# Side-chain replacements in a minibinder against a bacterial cupin

The target was a bacterial cupin type-2 domain-containing protein, or possibly one domain of it.

Target sequence: MKTITTLLLSLFSLLVYSQEFVGEFNKVRPDSAFENIHIHQISTNPNSTTFAIWVKNKVKIHKHVNHVEHIYITQGEGRFQLGSTTYHIEPGDLIIVPEDTWHGVSVTSDVPLRVISIQTPEFNGIDRIFKD

The starting design was a 94-residue minibinder: MSAAEREYRAKSREIIRQLSDEAAEVLAERLADAFGTTPDGDPREQIAGYLSDPEGFLAVLQDIIMNGDDKFSNKDLNLLVRLADRVRALLKAQ

Modelled complex:
């Protein structure tokens, strides 16, 4: 009796957590003060992980060996290095970072860079190599 | 102690030994802050003590790695990535 009830409640909880409406992204704010980078995980599952990211100064050159990263710029401006090429970036720009590709950014705007970052597949922060 | 946990501790201690002195001190402080403790004594032994709580340890490592914390050299950050991978491997084995 109790074991069956516990299982049903667990299944219901999983169903509820799989639905998510984020709303107006431009109203999303960092949940704490930060010096350079603030990362807020919006959603995660085996297929993808979605972040809101704010950057005041820079993101060090790094790569993800086994992840593709989609980056959509919603605020701020910068110089984005993608492989051997550097691009000016601004709100509305979309960047696709292939697996195993060096990338980083230097912020040039007074306001922080704010982006949506989608990693595929699921990303826990570990698939990351810094350029040494 | 299981074979998996024994390997986890041995491999993690090897990586901890390779950290620069500066990185070991900063990491020990970040771990102490996260766990509500006071750093004391050898930073590397303090870090190794937190291996007993792999979930809390991983959370601190992930935060440092994802921010690309400027207090760590890129060589030390890459060592922290390897350390996090050992912790994650233990958690998956349990």
């Amino acid at each position: 009796m109790k074991t069956i009830t516990t299982l049903l409640l667990s299944l219901f909880s999983l169903l509820v957590y799989s639905q998510e409406f984020v709303g107006e992204f431009n109203k999303v704010r960092p949940d704490s003060a930060f010096e350079n980078i603030h990362i807020h995980q919006i959603s995660t599952n085996p297929n993808s992980t979605t972040f809101a990211i704010w950057v005041k100064n820079k993101v060090k050159i790094h790569k993800h060996v086994n992840h593709v990263e989609h980056i959509y710029i919603t605020q701020g401006e910068g110089r984005f290095q993608l492989g051997s090429t550097t691009y000016h970036i601004e709100p509305g720009d979309l960047i696709i970072v292939p697996e195993d590709t060096w990338h980083g950014v230097s912020v040039t705007s007074d306001v922080p860079l704010r982006v949506i970052s989608i990693q595929t597949p699921e990303f826990n922060g570990i698939d990351r190599i810094f350029k040494d | 102690m299981s074979a998996a946990e024994r390997e986890y501790r041995a491999k993690s201690r090897e990586i901890i030994r390779q950290l620069s002195d500066e990185a070991a001190e900063v990491l020990a402080e970040r771990l102490a802050d996260a766990f509500g403790t006071t750093p004391d004594g050898d930073p590397r032994e303090q870090i190794a003590g937190y291996l007993s709580d792999p979930e809390g340890f991983l959370a601190v490592l992930q935060d440092i790695i994802m921010n690309g914390d400027d207090k760590f050299s890129n060589k030390d950050l890459n060592l922290l990535v390897r350390l996090a991978d050992r912790v994650r491997a233990l958690l998956k084995a349990q």

Every structure and every verdict on binding here came from computation, not measurement.

The binder presented helices 4 and 5, and the loop between them, to a site made mostly of target loops. On helix 4, Gln62 hydrogen-bonded to the backbone of target Asn124, Ile65 lay against target Arg128, and Met66 rested on target Ile39, Phe51 and Gly125. The loop's Phe72 made a backbone hydrogen bond to target Lys60. Along helix 5, Asn74, Leu77 and Asn78 gathered around target Phe130, while Val81, Ala84 and Arg88 covered target Ile126.

## 1. Asn74Asp

Binder Asn74 hydrogen-bonded to target Lys60 and the Lys131 backbone, and leaned on Phe130. In the prediction, the Asn74Asp mutant performed worse than the starting design, the first reference. The aspartate formed a salt bridge with Lys60 and touched Phe130 and Lys131, but the backbone bond was gone, probably because a carboxylate cannot donate a hydrogen bond as an amide can.

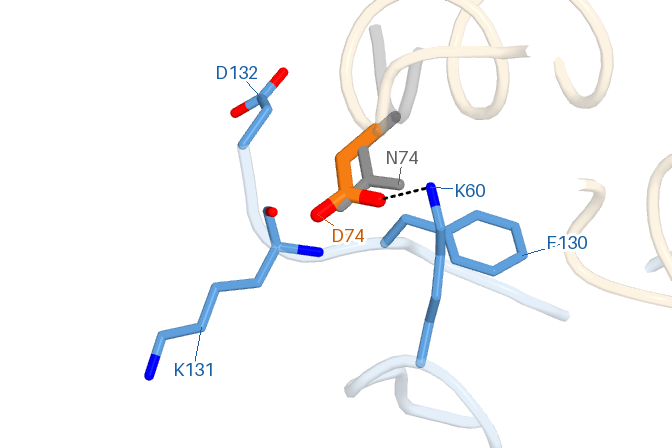
Asn74Asp, with the old side chain in gray, the new one in orange, and target Lys60, Phe130, Lys131 and Asp132 in blue. Dashes in these pictures mark polar contacts in a single prediction; the discussion ignores those that don't recur across predictions.

## 2. Asn78Met

Binder Asn78 lay against target Phe130 and hydrogen-bonded to its backbone. For Asn78Met, predicted binding was far lower. The mutant could not be placed reliably, but losing a short polar side chain matched to that backbone seemed a likely cause.

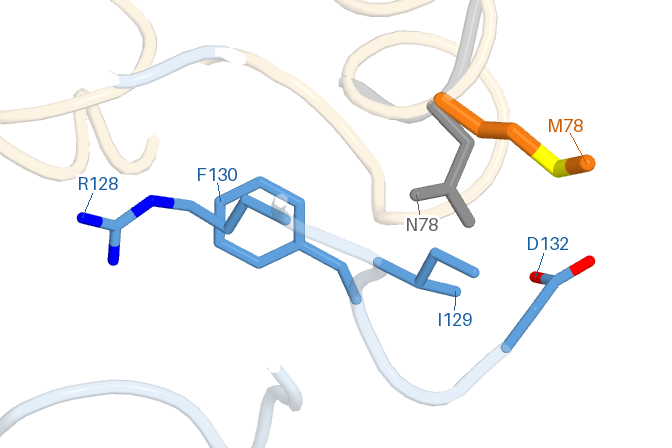
Asn78Met laid onto the reference pose, beside target Arg128, Ile129, Phe130 and Asp132.

## 3. Ile65Asp

Binder Ile65 rested against target Arg128. With Ile65Asp, the modelled binder underperformed the reference. The pose shifted, with the aspartate forming a salt bridge to target Lys60 and touching Phe130. Binder Leu58 now met target Ile126, and binder Met66 gained target Ile37 and a backbone hydrogen bond to Asn36. However, Met66 left target Phe51 and Gly125, and binder Gln62 lost its backbone partner. The new contacts apparently did not repay those given up.

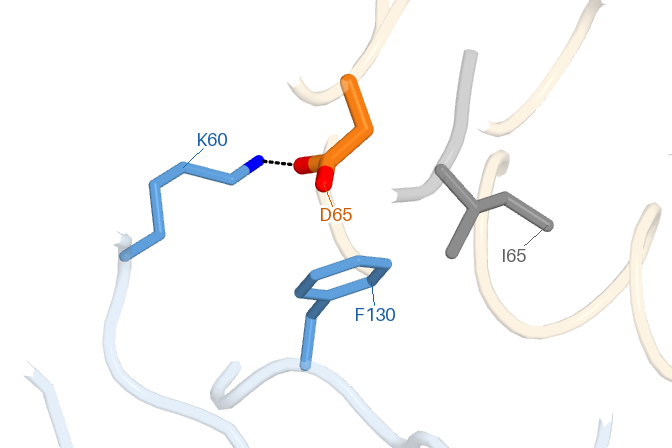
Ile65Asp near target Lys60 and Phe130, with the old binder laid onto the new pose.

## 4. Asn78Val

Asn78Val put a branched hydrocarbon in place of the binder amide that held the backbone of target Phe130. This mutant was predicted to perform far worse than the reference. No dependable pose emerged. Valine cannot make that hydrogen bond and is a mediocre helix former, and either could have contributed.

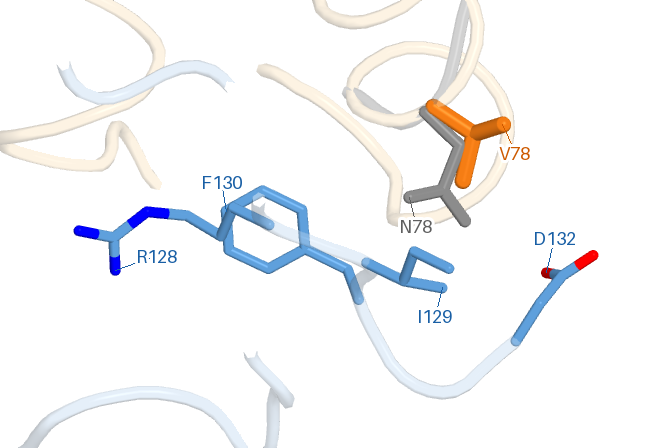
Asn78Val superposed on the reference pose, with target Arg128, Ile129, Phe130 and Asp132.

## 5. Asn78Glu

Asn78Glu made the same binder side chain, beside target Phe130, longer and negatively charged. Computed binding was far lower than for the reference, and the placement was uncertain. Polarity alone seemed insufficient, perhaps because glutamate has no side-chain hydrogen-bond donor and is costly to remove from water.

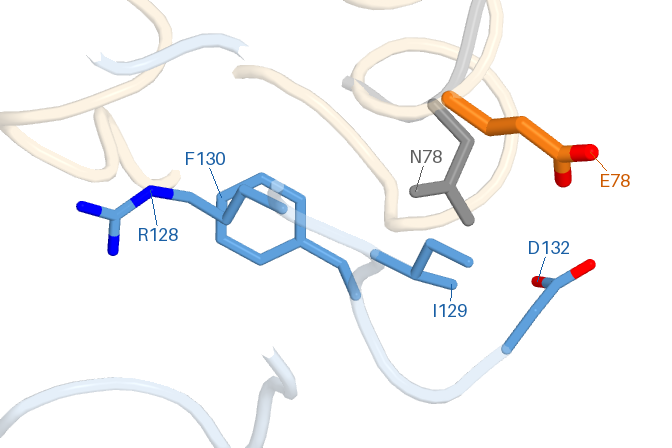
Asn78Glu laid onto the reference pose, near target Arg128, Ile129, Phe130 and Asp132.

## 6. Ala84Ile

Binder Ala84 set its methyl group against target Ile126. Modelled with Ala84Ile, the binder fell far short of the reference. There was no trustworthy pose to inspect, though the larger side chain may have kept helix 5 from approaching closely.

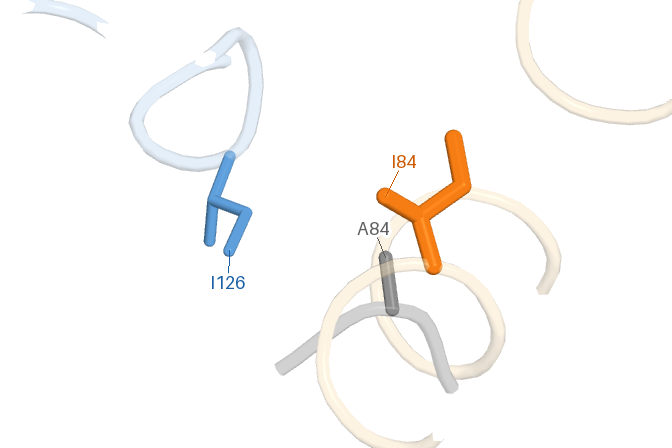
Ala84Ile beside target Ile126.

## 7. Leu77Asn

Binder Leu77 lay against target Lys60 and Phe130. The Leu77Asn mutant performed far worse than the reference in the prediction. Asparagine still touched Phe130 but no longer Lys60, and binder Ile65 came away from target Arg128. Leucine probably supplied nonpolar bulk that also helped seat its neighbours.

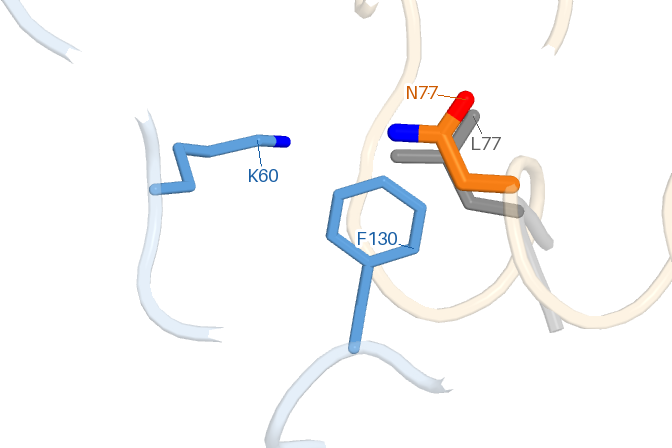
Leu77Asn with target Lys60 and Phe130.

## 8. Ile65Lys

Ile65Lys placed a positive charge where the binder's isoleucine had met target Arg128. Predicted binding was far lower, with no well-defined complex. Repulsion from the arginine was possible, but since aspartate also did poorly here, loss of hydrophobic packing was the simpler reading.

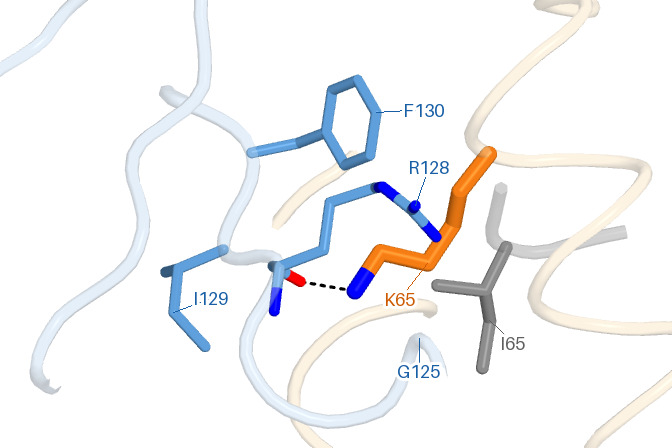
Ile65Lys with target Gly125, Arg128, Ile129 and Phe130.

## 9. Val81Trp/Arg88Gln

Binder Val81 and Arg88 both contacted target Ile126. With Val81Trp/Arg88Gln, the binder was computed to underperform the reference by a wide margin. Both new residues touched Ile126, as did binder Ile65, and the tryptophan also bonded to its backbone and reached target Ile129. Meanwhile, binder Gln62 and Phe72 lost their hydrogen bonds to target Asn124 and Lys60. The large ring may have unsettled the interface, though neither replacement was tested alone.

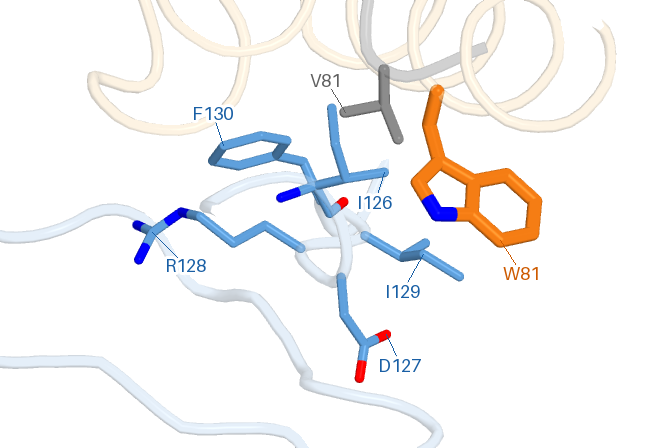
Val81Trp beside target Ile126, Asp127, Arg128, Ile129 and Phe130.

## 10. Phe72Asp/Asn78Leu

The backbone of binder Phe72 bonded to target Lys60, and binder Asn78 to the backbone of target Phe130. The Phe72Asp/Asn78Leu mutant was predicted to fare far worse than the reference, and it found no convincing pose. Losing the Asn78 amide could have sufficed, judging by the single replacements, but the two effects were not separable.

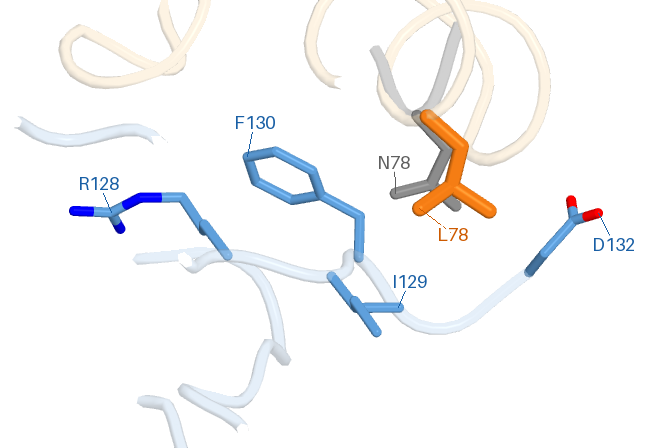
Asn78Leu laid onto the reference pose, with target Arg128, Ile129, Phe130 and Asp132.

## 11. Gln62His/Leu77Tyr

Binder Gln62 held the backbone of target Asn124, while binder Leu77 touched target Lys60 and Phe130. For Gln62His/Leu77Tyr, modelled binding was far lower, and the geometry was unresolved. Histidine might have missed the hydrogen bond, or tyrosine might have crowded the leucine's space.

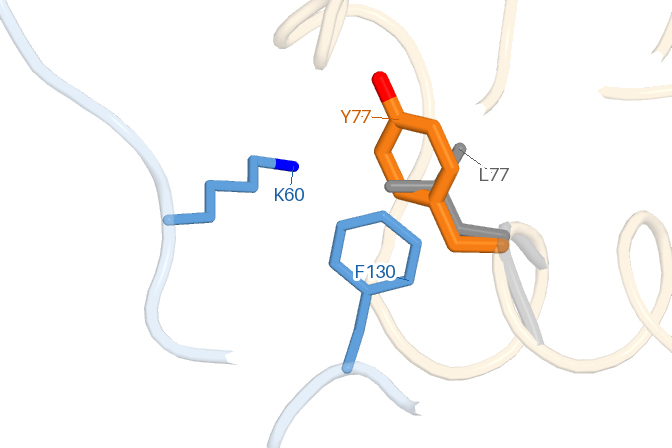
Leu77Tyr superposed on the reference pose, beside target Lys60 and Phe130.

## 12. Lys75Arg/Asp85Gln

On helix 5, binder Lys75 only grazed target Asp132, and binder Asp85 only grazed target Ile126. With Lys75Arg/Asp85Gln, the binder outperformed the reference in the prediction and became the new reference. Both side chains remained peripheral, while binder Met66 gained a backbone hydrogen bond to target Arg128. Removing a charge near the nonpolar Ile126 may have helped, but the local contacts did not explain the gain.

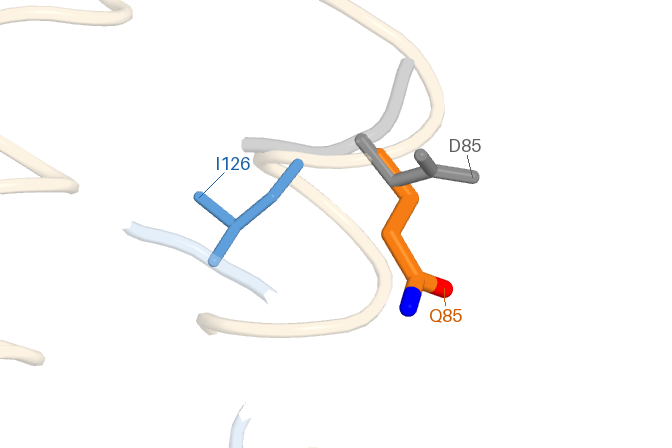
Asp85Gln near target Ile126.

## 13. Leu77Lys/Asn78Asp

Binder Leu77 and Asn78 both lay against target Phe130, with the asparagine bonded to its backbone. The Leu77Lys/Asn78Asp mutant was computed to perform far worse than the new reference. It could not be positioned with confidence, plausibly because two charges would have had to shed water beside an aromatic ring.

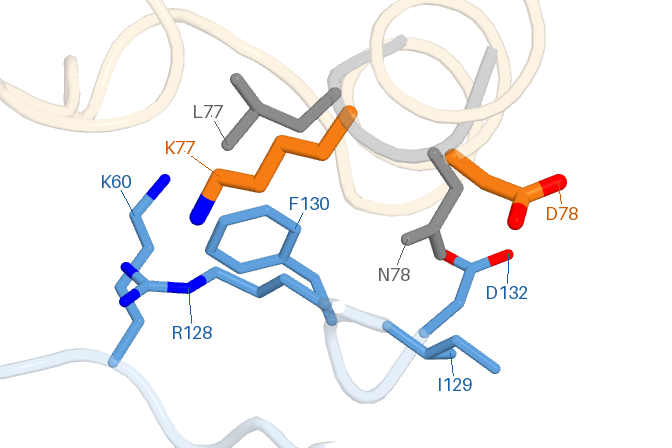
Leu77Lys/Asn78Asp laid onto the reference pose, with target Lys60, Arg128, Ile129, Phe130 and Asp132.

## 14. Asn67Lys

Binder Asn67, at the end of helix 4, scarcely reached target Ile37. For Asn67Lys, predicted binding was higher, and this mutant became the reference. The lysine packed against Ile37, and binder Asn74 added a contact with target Lys131. Lysine's long hydrocarbon stem probably suited the isoleucine, leaving its charged tip free to stay hydrated.

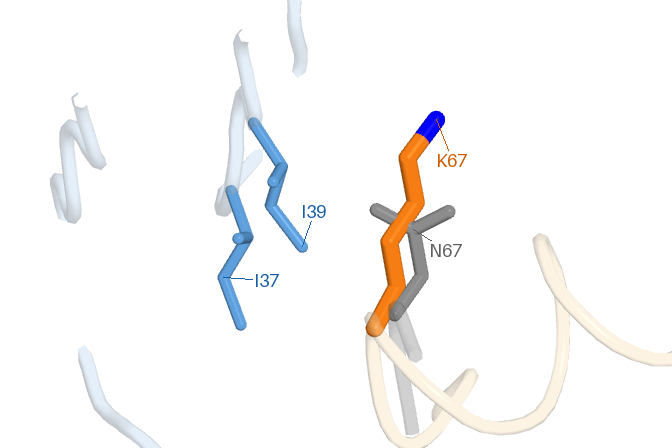
Asn67Lys beside target Ile37 and Ile39.

## 15. Arg75Lys

Binder Arg75 just brushed target Asp132, and Arg75Lys restored the starting residue. The modelled binder performed like the reference, so arginine was retained. Lysine made the same marginal contact, suggesting that Asp85Gln accounted for most of the gain in mutant 12.

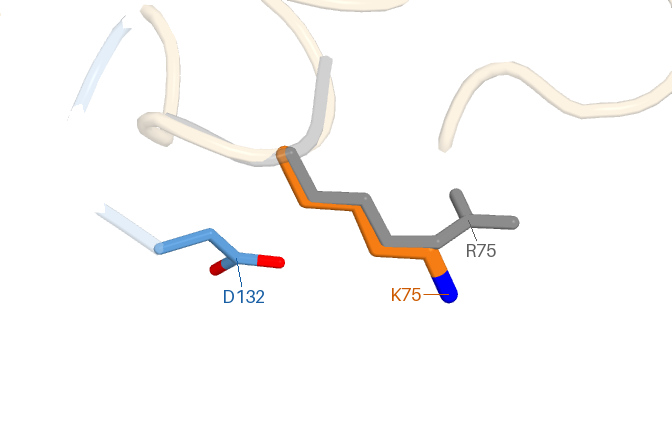
Arg75Lys near target Asp132.

## 16. Ile65Asp/Gly68Asp

Binder Ile65 leaned on target Arg128, while Gly68 in the binder's loop lay at the fringe of target Lys60 and Phe130. The Ile65Asp/Gly68Asp mutant performed far worse than the reference in the prediction and gave no reliable pose. Ile65Asp had already been unfavorable alone, and replacing glycine may also have strained the loop.

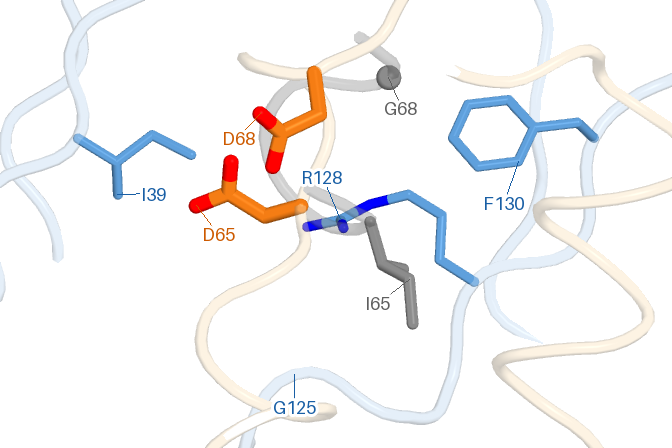
Ile65Asp/Gly68Asp with target Ile39, Gly125, Arg128 and Phe130.

## 17. Arg88Val

In the reference, binder Arg88 lay against target Asn124 and Ile126. For Arg88Val, computed binding was higher, and the replacement was carried into a new reference. Valine made only a glancing contact with Asn124, so added packing was not the explanation. Removing a long, charged side chain from beside Ile126 may itself have been the benefit.

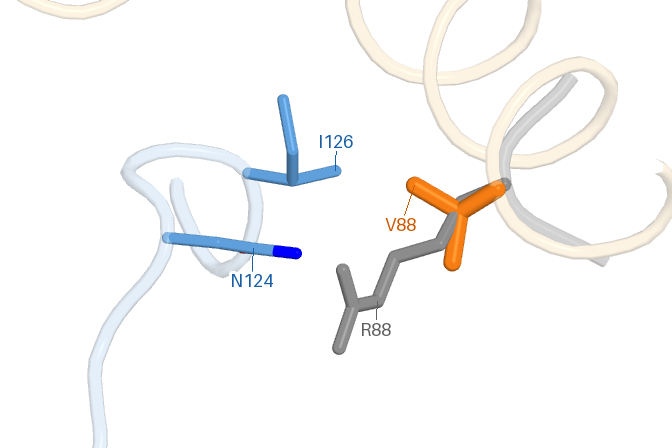
Arg88Val near target Asn124 and Ile126.

## 18. Asn78Gln

Asn78Gln added one methylene to the binder side chain that touched target Phe130 and bonded to its backbone. The binder was predicted to underperform the reference. Glutamine hydrogen-bonded to the backbones of both target Arg128 and Phe130 but lost the packing against Phe130. Keeping an amide seemed to preserve a defined pose, while the extra length apparently spoiled the close fit.

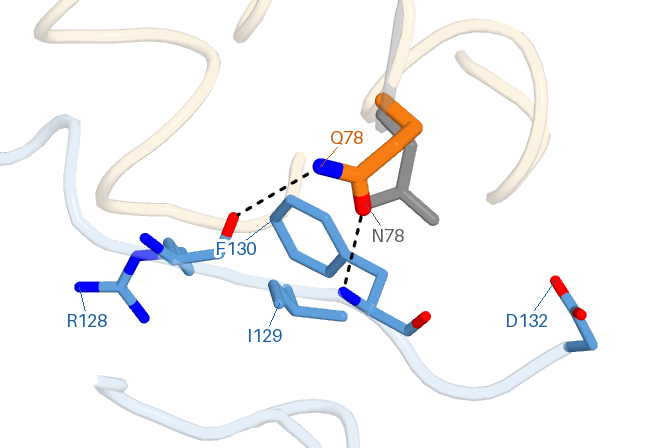
Asn78Gln with target Arg128, Ile129, Phe130 and Asp132.

## 19. Phe72Glu

Binder Phe72 engaged target Lys60 through its own backbone. The Phe72Glu mutant performed worse than the reference in the model. The backbone bond survived, so the contacts left the loss unexplained. The ring may have helped shape the binder's loop.

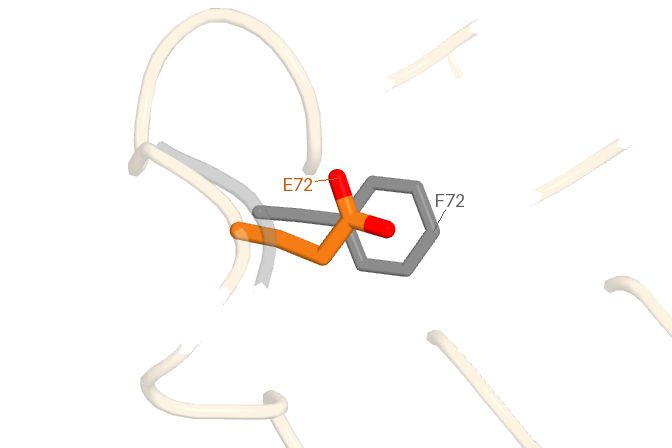
Phe72Glu, with no target residue close enough to be drawn.

## The final design and what the target wanted

The best design was mutant 17, which carried Asn67Lys/Lys75Arg/Asp85Gln/Arg88Val and ranked far above the start in predicted binding.

Final sequence: MSAAEREYRAKSREIIRQLSDEAAEVLAERLADAFGTTPDGDPREQIAGYLSDPEGFLAVLQDIIMKGDDKFSNRDLNLLVRLAQRVVALLKAQ

Its confidently modelled interface kept most of the starting contacts. Binder Lys67 now lay on target Ile37, and binder Asp70 formed a salt bridge with target Lys60, while binder positions 81 and 88 no longer packed against target Ile126.

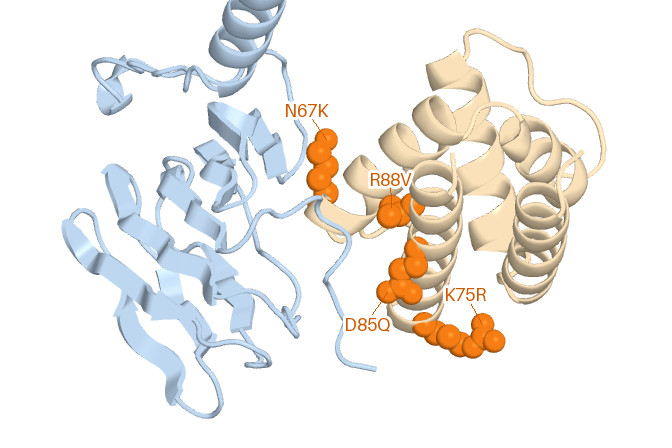
The final complex, with the target in pale blue, the binder in pale orange, and side chains that differ from the start as orange spheres.

The predictions favored a close fit around target Phe130: asparagine at binder positions 74 and 78 to hydrogen-bond to the target backbone, and leucine at 77 for nonpolar packing. On helix 4 they favored hydrophobic Ile65 against target Arg128 and a long-stemmed lysine at 67 reaching target Ile37. Binder Gln62 and Met66 also carried the interface, although neither was replaced alone. Near target Ile126, the preference was for a small alanine at binder position 84, valine at 88 and probably a neutral glutamine at 85. Phenylalanine was preferred to glutamate at 72, and position 75 accepted lysine or arginine.

The predictions disfavored every replacement tried at 78, charge at 65, aspartate at 74, a polar residue at 77, and extra bulk at 84 and possibly 81. A new salt bridge or hydrogen bond did not improve predicted binding when it came at the cost of the existing backbone bonds or the packing around target Phe130.